# Editing an antibody Fv against gacHH

The target is gacHH, a Rho GTPase-activating protein from Dictyostelium discoideum; the sequence used here may represent a single domain.

Target sequence: SNKESLPFRRDVIEKVINHLRENSLDTEGIFRLSGNMESVRGIVKSFAHGEPNLSFEVHNISNALKHYLRSLDPPLIPYEFFLMLLDARKNEDAETIRNIFWKIPSDNRVVLTLLVDLMVKISENSNVNKMNSKNLSIVFGPTILKPRTPTLDRMALMTETQLQCGIIQTFIEDFHYIF

Starting heavy-chain and light-chain variable domains: VH: EVQLVESGGDLVQPGGSLRLSCAASGFTFDYYWMNWVRQAPGKGLEWVSFISSDSSYIYYADSVKGRFTISRDNAKKSLYLQMTSLRAEDTAVYYCARGDWEYFDLWGQGTLVTVSS VL: EIVMTQSPATLSVSPGERATLSCRASQSVGSNLAWYQQKPGQAPRRLIYGASTRATGIPARFSGSGSGTEFTLTISSLQSEDFAIYYCQQYYDWPPTFGGGTKVEIK

The predicted pose of the binder on its target:
Amino acid sequence: SNKESLPFRRDVIEKVINHLRENSLDTEGIFRLSGNMESVRGIVKSFAHGEPNLSFEVHNISNALKHYLRSLDPPLIPYEFFLMLLDARKNEDAETIRNIFWKIPSDNRVVLTLLVDLMVKISENSNVNKMNSKNLSIVFGPTILKPRTPTLDRMALMTETQLQCGIIQTFIEDFHYIF
Amino acid sequence: EVQLVESGGDLVQPGGSLRLSCAASGFTFDYYWMNWVRQAPGKGLEWVSFISSDSSYIYYADSVKGRFTISRDNAKKSLYLQMTSLRAEDTAVYYCARGDWEYFDLWGQGTLVTVSS
Amino acid sequence: EIVMTQSPATLSVSPGERATLSCRASQSVGSNLAWYQQKPGQAPRRLIYGASTRATGIPARFSGSGSGTEFTLTISSLQSEDFAIYYCQQYYDWPPTFGGGTKVEIK
């Protein structure tokens, strides 16, 4: 079940992001294309146990990172920041988004900076890898920014998802201002 | 050969239910986001529903919200649309469309759903 | 949601002549616009995405232009197979929406 939560391991996430920075910038569809699910499950278990196994094809590693981040509880961006960021995005207020980012706990900020920097590097090479800031924001928005209590209203979920994606897109496009 | 083939369209009474299927072939189905798009006879195109590659993100048009359920089975390379509480205005050709949230690069031939008393 | 308006509803053009189809968005969609061709009894076929990029296999006589709220599809020398209905579609914001179509027919 995808309902199982996993512990936040900063050192593991840093190693995985650094590996992807060195090995994924030319990979078509990185973070969008699926990996082998048996391999992905095994890699995620290695992340959760603190000993990341990176001896796999790059799509399996990127999918494992995505799955691991989705399974964190609390998420990479802690729950208390969800509504503040959505409101700031609704108002198109990048300065407030920046101020909120700097209130996030330091371990989470370091990981988020590395992750968004990876997304910036991927998007700068999008004519090769086919992953622009919009595509990446769709992948990572609901993955790292989640409400404490999920809505059952599908229209509200759609609105929240679009704002979540917009926040990540702002992080990527305004990276040097926000981070 | 890269193709999408819809099936399950039928004549049903108002308030009825129907399940549409779409079989994908010739490409890696689980890499792609999938959509349903419909076209009432003699009318234009209307997007109906979207599902991401791993089913994490699902969206519906307001006109079908609460009545239609999109799903996929990546092992069977198949997309589904479960329709309930059908109305006359749901009468349309239903297309399975490959794409992401951006645009639709592959379309099936369509399956006709007629809702009539 | 973003309303897409196409004009004219019907365009009568002789073979070999230029056709110009217009599409207007109720708010800016940047370059997030696609054009589709649909022949009777057939599914739509994507012609253009990103407002101006031709899809693979689409003849050079099809060109798209515009950004923001105003977009144009031009067919520079109409062929017999080009008589069809053309739809624009924005993908800037949710939900994706289509224009009402422009039917291109023989004059």
């Amino acid at each position: 079940s995808n309902k199982e939560s996993l512990p936040f391991r900063r050192d593991v996430i840093e190693k995985v992001i650094n590996h992807l920075r060195e090995n994924s910038l030319d990979t078509e569809g990185i973070f969008r294309l699926s990996g082998n699910m048996e391999s992905v499950r095994g890699i995620v278990k290695s992340f959760a146990h603190g000993e990341p196994n990176l001896s796999f094809e790059v799509h399996n590693i990127s999918n494992a990172l995505k799955h691991y981040l989705r399974s964190l509880d609390p998420p990479l961006i802690p729950y208390e920041f969800f509504l503040m960021l959505l409101d700031a995005r609704k108002n198109e207020d990048a300065e407030t988004i920046r101020n909120i980012f700097w209130k996030i706990p330091s371990d989470n900020r370091v990981v988020l900076t590395l992750l968004v920097d990876l997304m910036v590097k991927i998007s700068e090479n999008s004519n090769v890898n086919k992953m622009n800031s919009k595509n990446l924001s769709i992948v990572f928005g609901p993955t790292i920014l989640k409400p404490r209590t999920p809505t059952l209203d599908r229209m509200a979920l759609m609105t929240e998802t679009q704002l979540q994606c917009g926040i990540i897109q702002t992080f990527i496009e305004d990276f040097h201002y926000i981070f | 050969e890269v193709q999408l083939v819809e099936s399950g369209g039928d004549l049903v009474q108002p308030g009825g239910s129907l399940r549409l299927s779409c079989a994908a072939s010739g490409f890696t189905f689980d890499y792609y986001w999938m959509n349903w798009v419909r076209q009432a006879p003699g009318k234009g195109l209307e997007w109906v529903s979207f599902i991401s590659s791993d089913s994490s993100y699902i969206y519906y048009a307001d006109s079908v919200k609460g009545r239609f359920t999109i799903s996929r089975d990546n092992a069977k390379k198949s997309l589904y649309l479960q329709m309930t509480s059908l109305r006359a205005e749901d009468t349309a050709v239903y297309y399975c469309a490959r794409g992401d949230w951006e645009y639709f690069d592959l379309w099936g031939q369509g399956t006709l759903v007629t809702v009539s008393s | 949601e973003i309303v897409m308006t196409q004009s004219p509803a019907t365009l009568s053009v002789s073979p070999g002549e230029r056709a110009t189809l217009s599409c207007r968005a109720s708010q800016s969609v940047g370059s997030n616009l696609a054009w589709y061709q649909q022949k009777p009894g057939q599914a739509p076929r994507r012609l253009i995405y990103g407002a101006s990029t031709r899809a693979t296999g689409i003849p050079a006589r099809f060109s798209g232009s515009g950004s923001g709220t105003e977009f144009t599809l031009t067919i520079s020398s109409l062929q017999s197979e080009d008589f069809a209905i053309y739809y624009c579609q924005q993908y800037y914001d949710w939900p994706p929406t289509f224009g009402g179509g422009t039917k291109v027919e023989i004059k």

The site spans loops and helices. Its loops carry charged and polar target residues such as Arg32, Lys130 and Asn132, while its helices present Lys134 and Asn135 along with nonpolar Ile138, Val139, Pro142 and Met158.

Nothing here is measured at the bench: structures and binding effects are all computed predictions. Numbering runs sequentially along each chain and follows no antibody convention. Each round edits the parent sequence, the best design so far, beginning with an Fv that has no reliable placement on the target.

## 1. Heavy-chain D30S, Y31S and S55D

With heavy-chain D30S, Y31S and S55D included, the binder is predicted to fare as poorly as the parent sequence. CDR-H1 trades an acid and a ring for two small hydroxyl groups, and CDR-H2 acquires an acid. Neither design docks convincingly, and the edits are dropped.

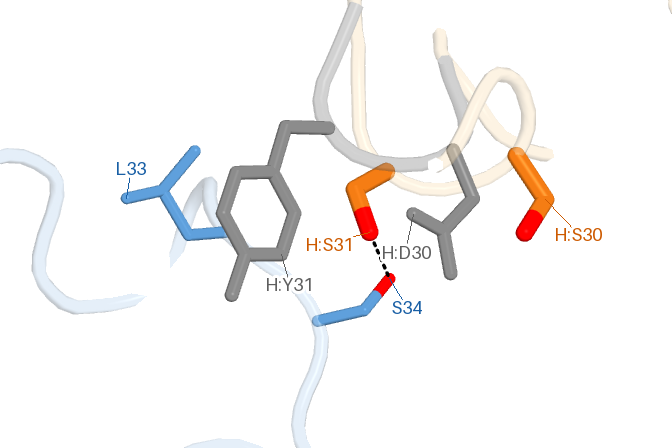
Heavy-chain Y31S and D30S, with old side chains in gray, new ones in orange, and target Leu33 and Ser34 in blue. Here and below, any dashes link polar atoms that lie close in one sampled model; a bond that most other predictions lack is treated as absent in the text.

## 2. Heavy-chain S53D, Y57W, W101Y and E102Y

For the variant with heavy-chain S53D, Y57W, W101Y and E102Y, the computed result is parity with the weak parent sequence. An acid leaves CDR-H3, another enters CDR-H2, and both loops change their aromatics. No dependable binding mode emerges, so the parent sequence stays.

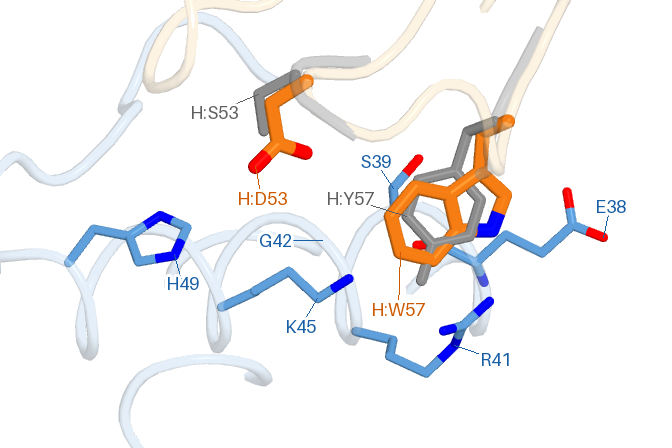
Heavy-chain Y57W and S53D with target Glu38, Arg41, Lys45 and His49, the old binder overlaid on the new pose.

## 3. Heavy-chain Y59I and W101Y, light-chain Y91Q

Heavy-chain Y59I and W101Y with light-chain Y91Q push predicted binding essentially nowhere. Each edit shrinks an aromatic side chain, in CDR-H2, CDR-H3 and CDR-L3 respectively. The placement remains too uncertain to assign contacts, and the variant is set aside.

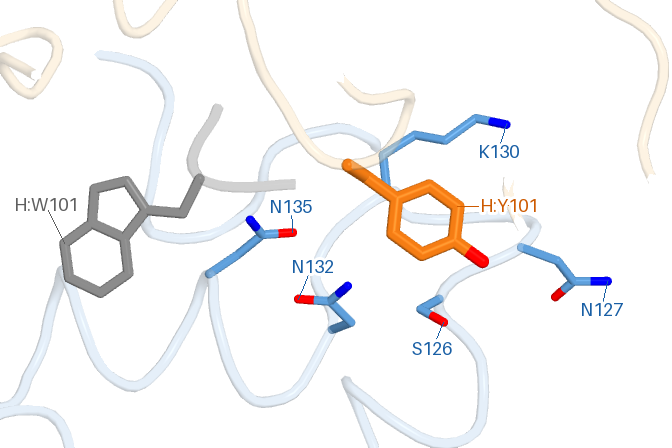
Heavy-chain W101Y with target Asn127, Lys130, Asn132 and Asn135, the old binder overlaid on the new pose.

## 4. Heavy-chain D30S, Y31S, Y57T and W101Y

Heavy-chain D30S, Y31S, Y57T and W101Y leave modelled binding as poor as before. They trim side chains in all three heavy-chain CDRs without settling the Fv on the target. This variant nevertheless becomes the parent sequence, so all four edits carry forward, although no contact shows an advantage.

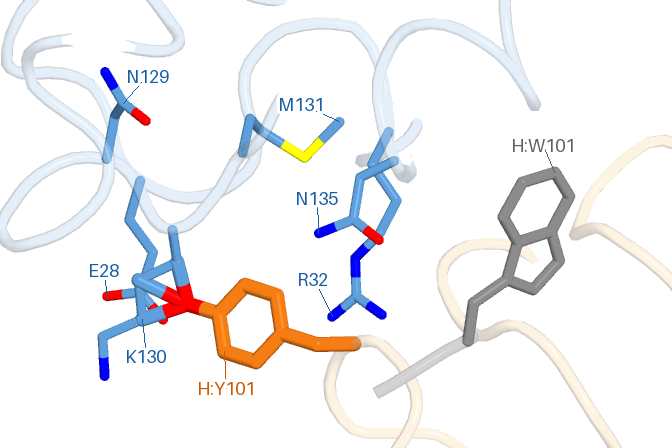
Heavy-chain W101Y with target Glu28, Arg32, Lys130 and Met131, the old binder overlaid on the new pose.

## 5. Heavy-chain Y59W and Y101W

The predicted affinity of the heavy-chain Y59W and Y101W variant, set against the parent sequence, comes out even. Tryptophan offers a broader ring surface in CDR-H2 and CDR-H3, but the docking stays unresolved. Both tyrosines remain.

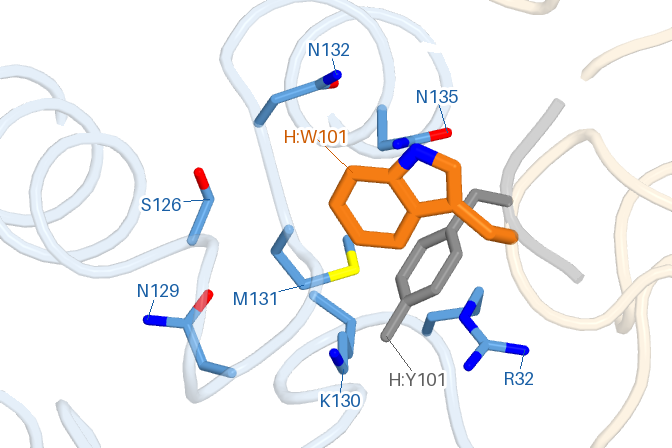
Heavy-chain Y101W with target Arg32, Lys130, Met131 and Asn132.

## 6. Heavy-chain Y101W, light-chain G30R

Heavy-chain Y101W with light-chain G30R appears to have no effect on computed binding. Besides enlarging the CDR-H3 ring, this puts a long, positive side chain where CDR-L1 had none. There is still no trustworthy interface, and neither edit is kept.

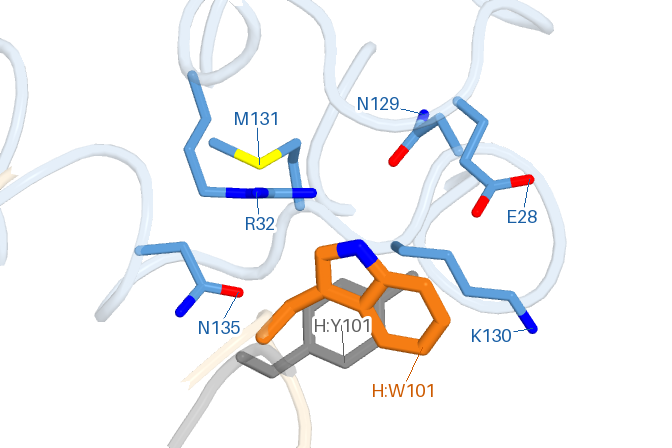
Heavy-chain Y101W with target Glu28, Arg32, Lys130 and Met131.

## 7. Heavy-chain Y101W, light-chain Y92D and D93Y

With heavy-chain Y101W and light-chain Y92D and D93Y included, the binder is expected to track the parent sequence closely. A ring and an acid exchange places in CDR-L3, preserving its net charge. The Fv still finds no clear seat, and the edits are discarded.

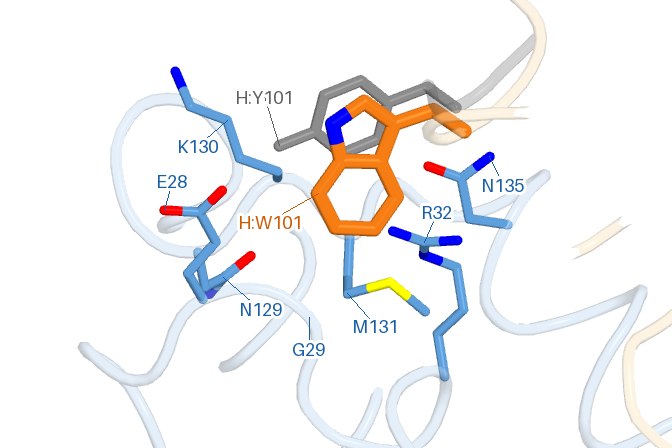
Heavy-chain Y101W with target Glu28, Gly29, Arg32 and Lys130.

## 8. Heavy-chain Y101W, light-chain Y92E and P96L

When binding is modelled for heavy-chain Y101W with light-chain Y92E and P96L, the result is parity with the parent sequence. CDR-L3 gains a negative charge and loses a proline's backbone constraint. Its position on the target remains uncertain, and nothing carries forward.

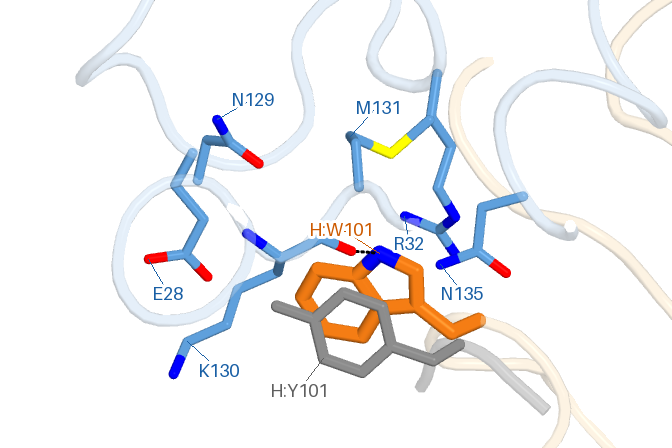
Heavy-chain Y101W with target Arg32, Asn129, Lys130 and Asn135.

## 9. Heavy-chain G99D and Y101W

Basically, heavy-chain G99D and Y101W move predicted binding nowhere. CDR-H3 receives an acid in place of a flexible glycine, alongside the larger ring. The pair yields no credible complex to interpret, so the parent sequence from round 4 stands.

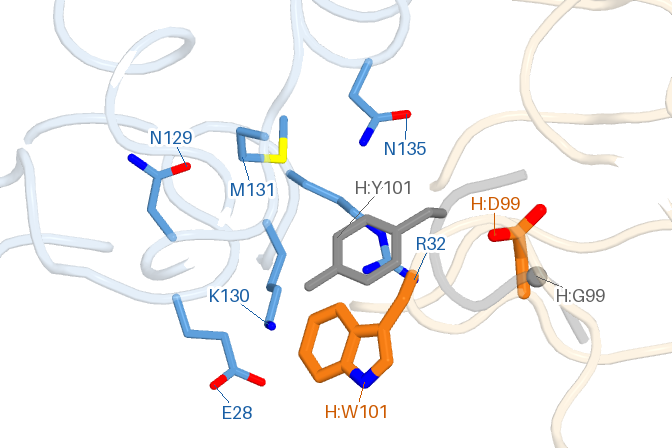
Heavy-chain Y101W and G99D with target Glu28, Arg32, Lys130 and Met131.

## 10. Heavy-chain T57V and G99D, light-chain Y91W

Heavy-chain T57V and G99D with light-chain Y91W greatly strengthen predicted binding, and this becomes the parent sequence. Where no contacts could be assigned before, all three positions now have partners.

Heavy-chain Val57 in CDR-H2 rests against target Ile138, Pro142, Thr161 and Cys165. Valine resembles threonine in shape but has a methyl in place of the hydroxyl, which plausibly suits this largely nonpolar patch. Heavy-chain Asp99 in CDR-H3 forms a salt bridge and a backbone hydrogen bond with target Arg32. Light-chain Trp91 in CDR-L3 makes a backbone hydrogen bond to target Lys134.

No single edit can claim the gain. G99D brings no benefit alongside Y101W in round 9, so any contribution it makes seems to depend on the surrounding sequence.

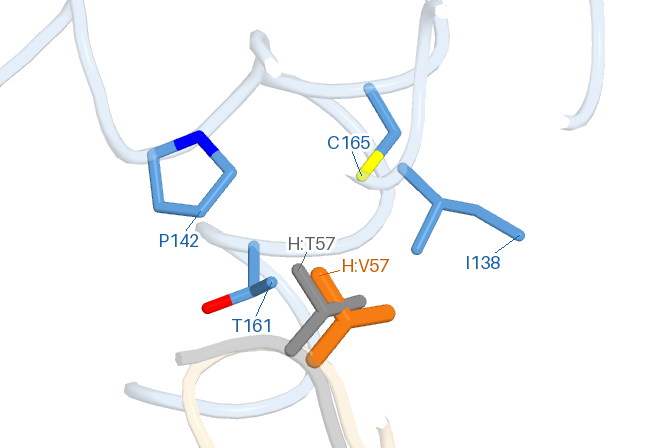
Heavy-chain T57V with target Ile138, Pro142, Thr161 and Cys165.

## 11. Heavy-chain N35H and Y101W

The computed affinity of the heavy-chain N35H and Y101W variant comes out behind the parent sequence. Heavy-chain position 35, in CDR-H1, has no lasting target contact in either form. Heavy-chain Tyr101 lies against target Glu28, Gly29, Arg32, Lys130 and Met131; tryptophan gives up Glu28 and Met131 and picks up Leu33.

Elsewhere, heavy-chain Ser31 loses its hydrogen bond to the target Ser34 backbone, and heavy-chain Trp33 and Ser56 leave target Val139 and Pro142, respectively. New packing on target Met158, Lys134 and Ile138 apparently fails to compensate. The larger ring may shift the Fv, though the histidine could also act indirectly. Both edits are dropped.

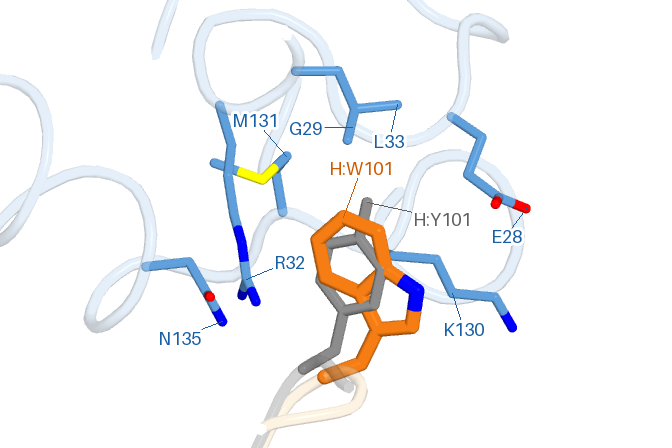
Heavy-chain Y101W with target Glu28, Gly29, Arg32, Leu33, Lys130 and Met131.

## 12. Heavy-chain E102D, light-chain G30R and N32D

Heavy-chain E102D with light-chain G30R and N32D appears to have little effect on modelled binding. In CDR-H3, the shorter aspartate keeps glutamate's hydrogen bonds to target Asn132 and Asn135 and its salt bridge to Lys134, but no longer packs against that lysine. In CDR-L1, light-chain Arg30 makes no stable contact, like the glycine before it, and Asp32 only grazes target Asn132.

Light-chain Trp91 and Trp94 gain packing, while heavy-chain Ser31 and Ser56 lose their hold on target Ser34 and Pro142. These changes may cancel out, and the parent sequence stays.

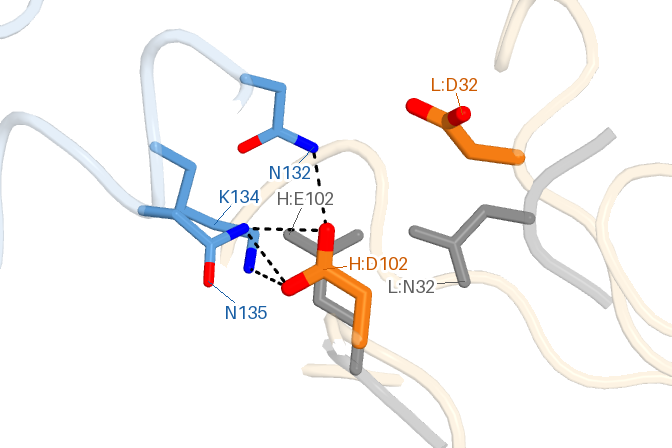
Heavy-chain E102D and light-chain N32D with target Asn132, Lys134 and Asn135.

## 13. Heavy-chain S53D and E102D, light-chain G50Y

With heavy-chain S53D and E102D and light-chain G50Y included, the binder is predicted to slightly outbind the parent sequence, and it takes over that role. Light-chain Tyr50 in CDR-L2 reaches target Asn127, where glycine had no steady partner. Heavy-chain Asp102 again preserves the polar contacts, while Asp53 in CDR-H2 loses serine's faint touch on target Arg32.

Heavy-chain Ile58 gains packing on target Met158 and a backbone hydrogen bond to Gln162. Light-chain Trp91 exchanges its hydrogen bond to target Lys134 for packing. Against this, heavy-chain Asp54 loses a salt bridge with target Arg70, and heavy-chain Ser31 its bond to the target Ser34 backbone. The added ring may help, but its effect is not isolated.

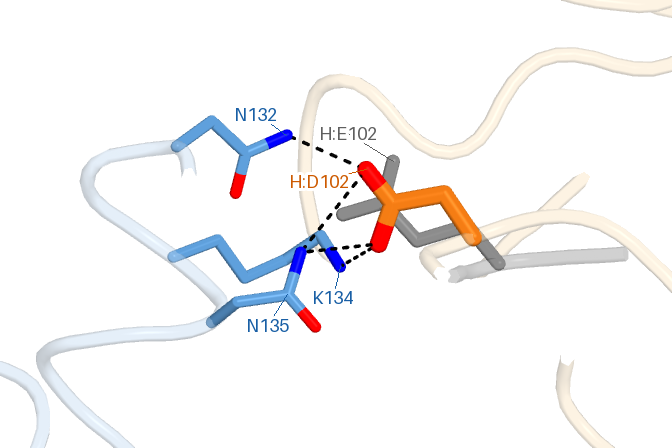
Heavy-chain E102D with target Asn132, Lys134 and Asn135.

## 14. Light-chain W91K

Light-chain W91K sharply weakens predicted binding. The CDR-L3 tryptophan packs against target Lys134; its replacement makes a backbone hydrogen bond there but brings two positive charges close together. Repulsion and the loss of the ring are the likely causes.

The disturbance spreads: heavy-chain Ile58 loses target Met158 and Gln162, and heavy-chain Asp102 its hydrogen bond to target Asn135. New contacts with target Arg70, Met155 and Lys130 do not make up the difference. Because the edit is made alone, the loss belongs to it, and tryptophan stays.

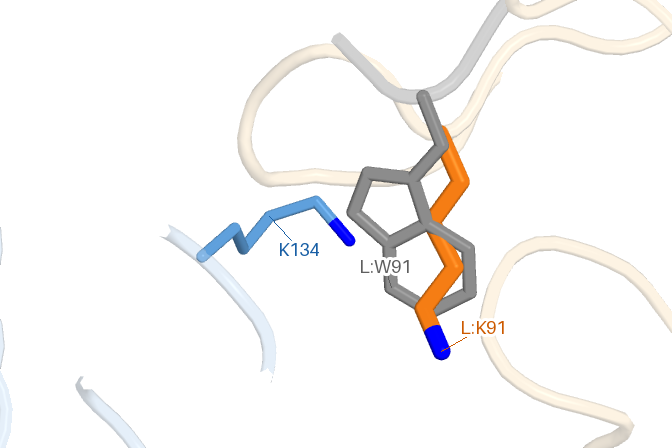
Light-chain W91K with target Lys134.

## What the predictions favor

The best design comes from round 13, with a confidently modelled interface and far better predicted binding than the start. It carries heavy-chain D30S, Y31S, S53D, Y57V, G99D, W101Y and E102D, plus light-chain G50Y and Y91W.

Final sequences: VH: EVQLVESGGDLVQPGGSLRLSCAASGFTFSSYWMNWVRQAPGKGLEWVSFISDDSSVIYYADSVKGRFTISRDNAKKSLYLQMTSLRAEDTAVYYCARDDYDYFDLWGQGTLVTVSS VL: EIVMTQSPATLSVSPGERATLSCRASQSVGSNLAWYQQKPGQAPRRLIYYASTRATGIPARFSGSGSGTEFTLTISSLQSEDFAIYYCQQWYDWPPTFGGGTKVEIK

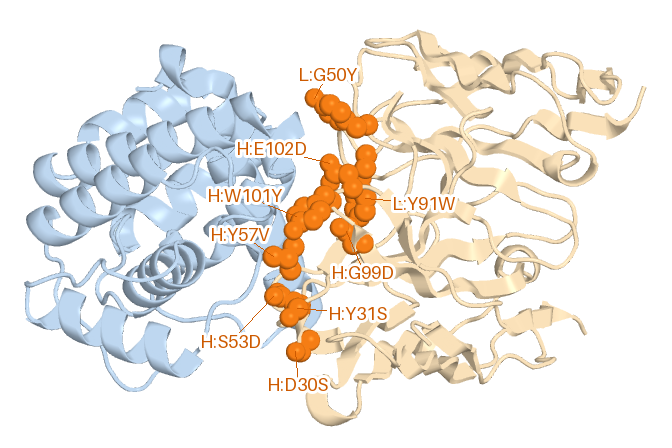
The final complex, with the target in pale blue, the binder in pale orange, and side chains that differ from the start as orange spheres.

On the charged part of the site, the predictions favor acids in CDR-H3: aspartate at heavy-chain 99 for target Arg32, and aspartate or glutamate at heavy-chain 102 for target Lys134, Asn132 and Asn135. Between them, heavy-chain Tyr101 lies across the target's loops.

On the helices, they favor nonpolar packing. Compact heavy-chain Val57 meets target Ile138, Pro142 and Cys165, heavy-chain Trp33 and Phe50 also cover target Ile138, and heavy-chain Ile58 and Tyr60 meet target Met158. The light chain supplies aromatics, with Trp91 and Trp94 against target Lys134 and, of less certain value, light-chain Tyr50 against target Asn127.

Most of these preferences rest on grouped edits or modelled contacts alone. The predictions argue against combining heavy-chain His35 with Trp101, and most clearly against lysine at light-chain 91, where a positive charge faces target Lys134.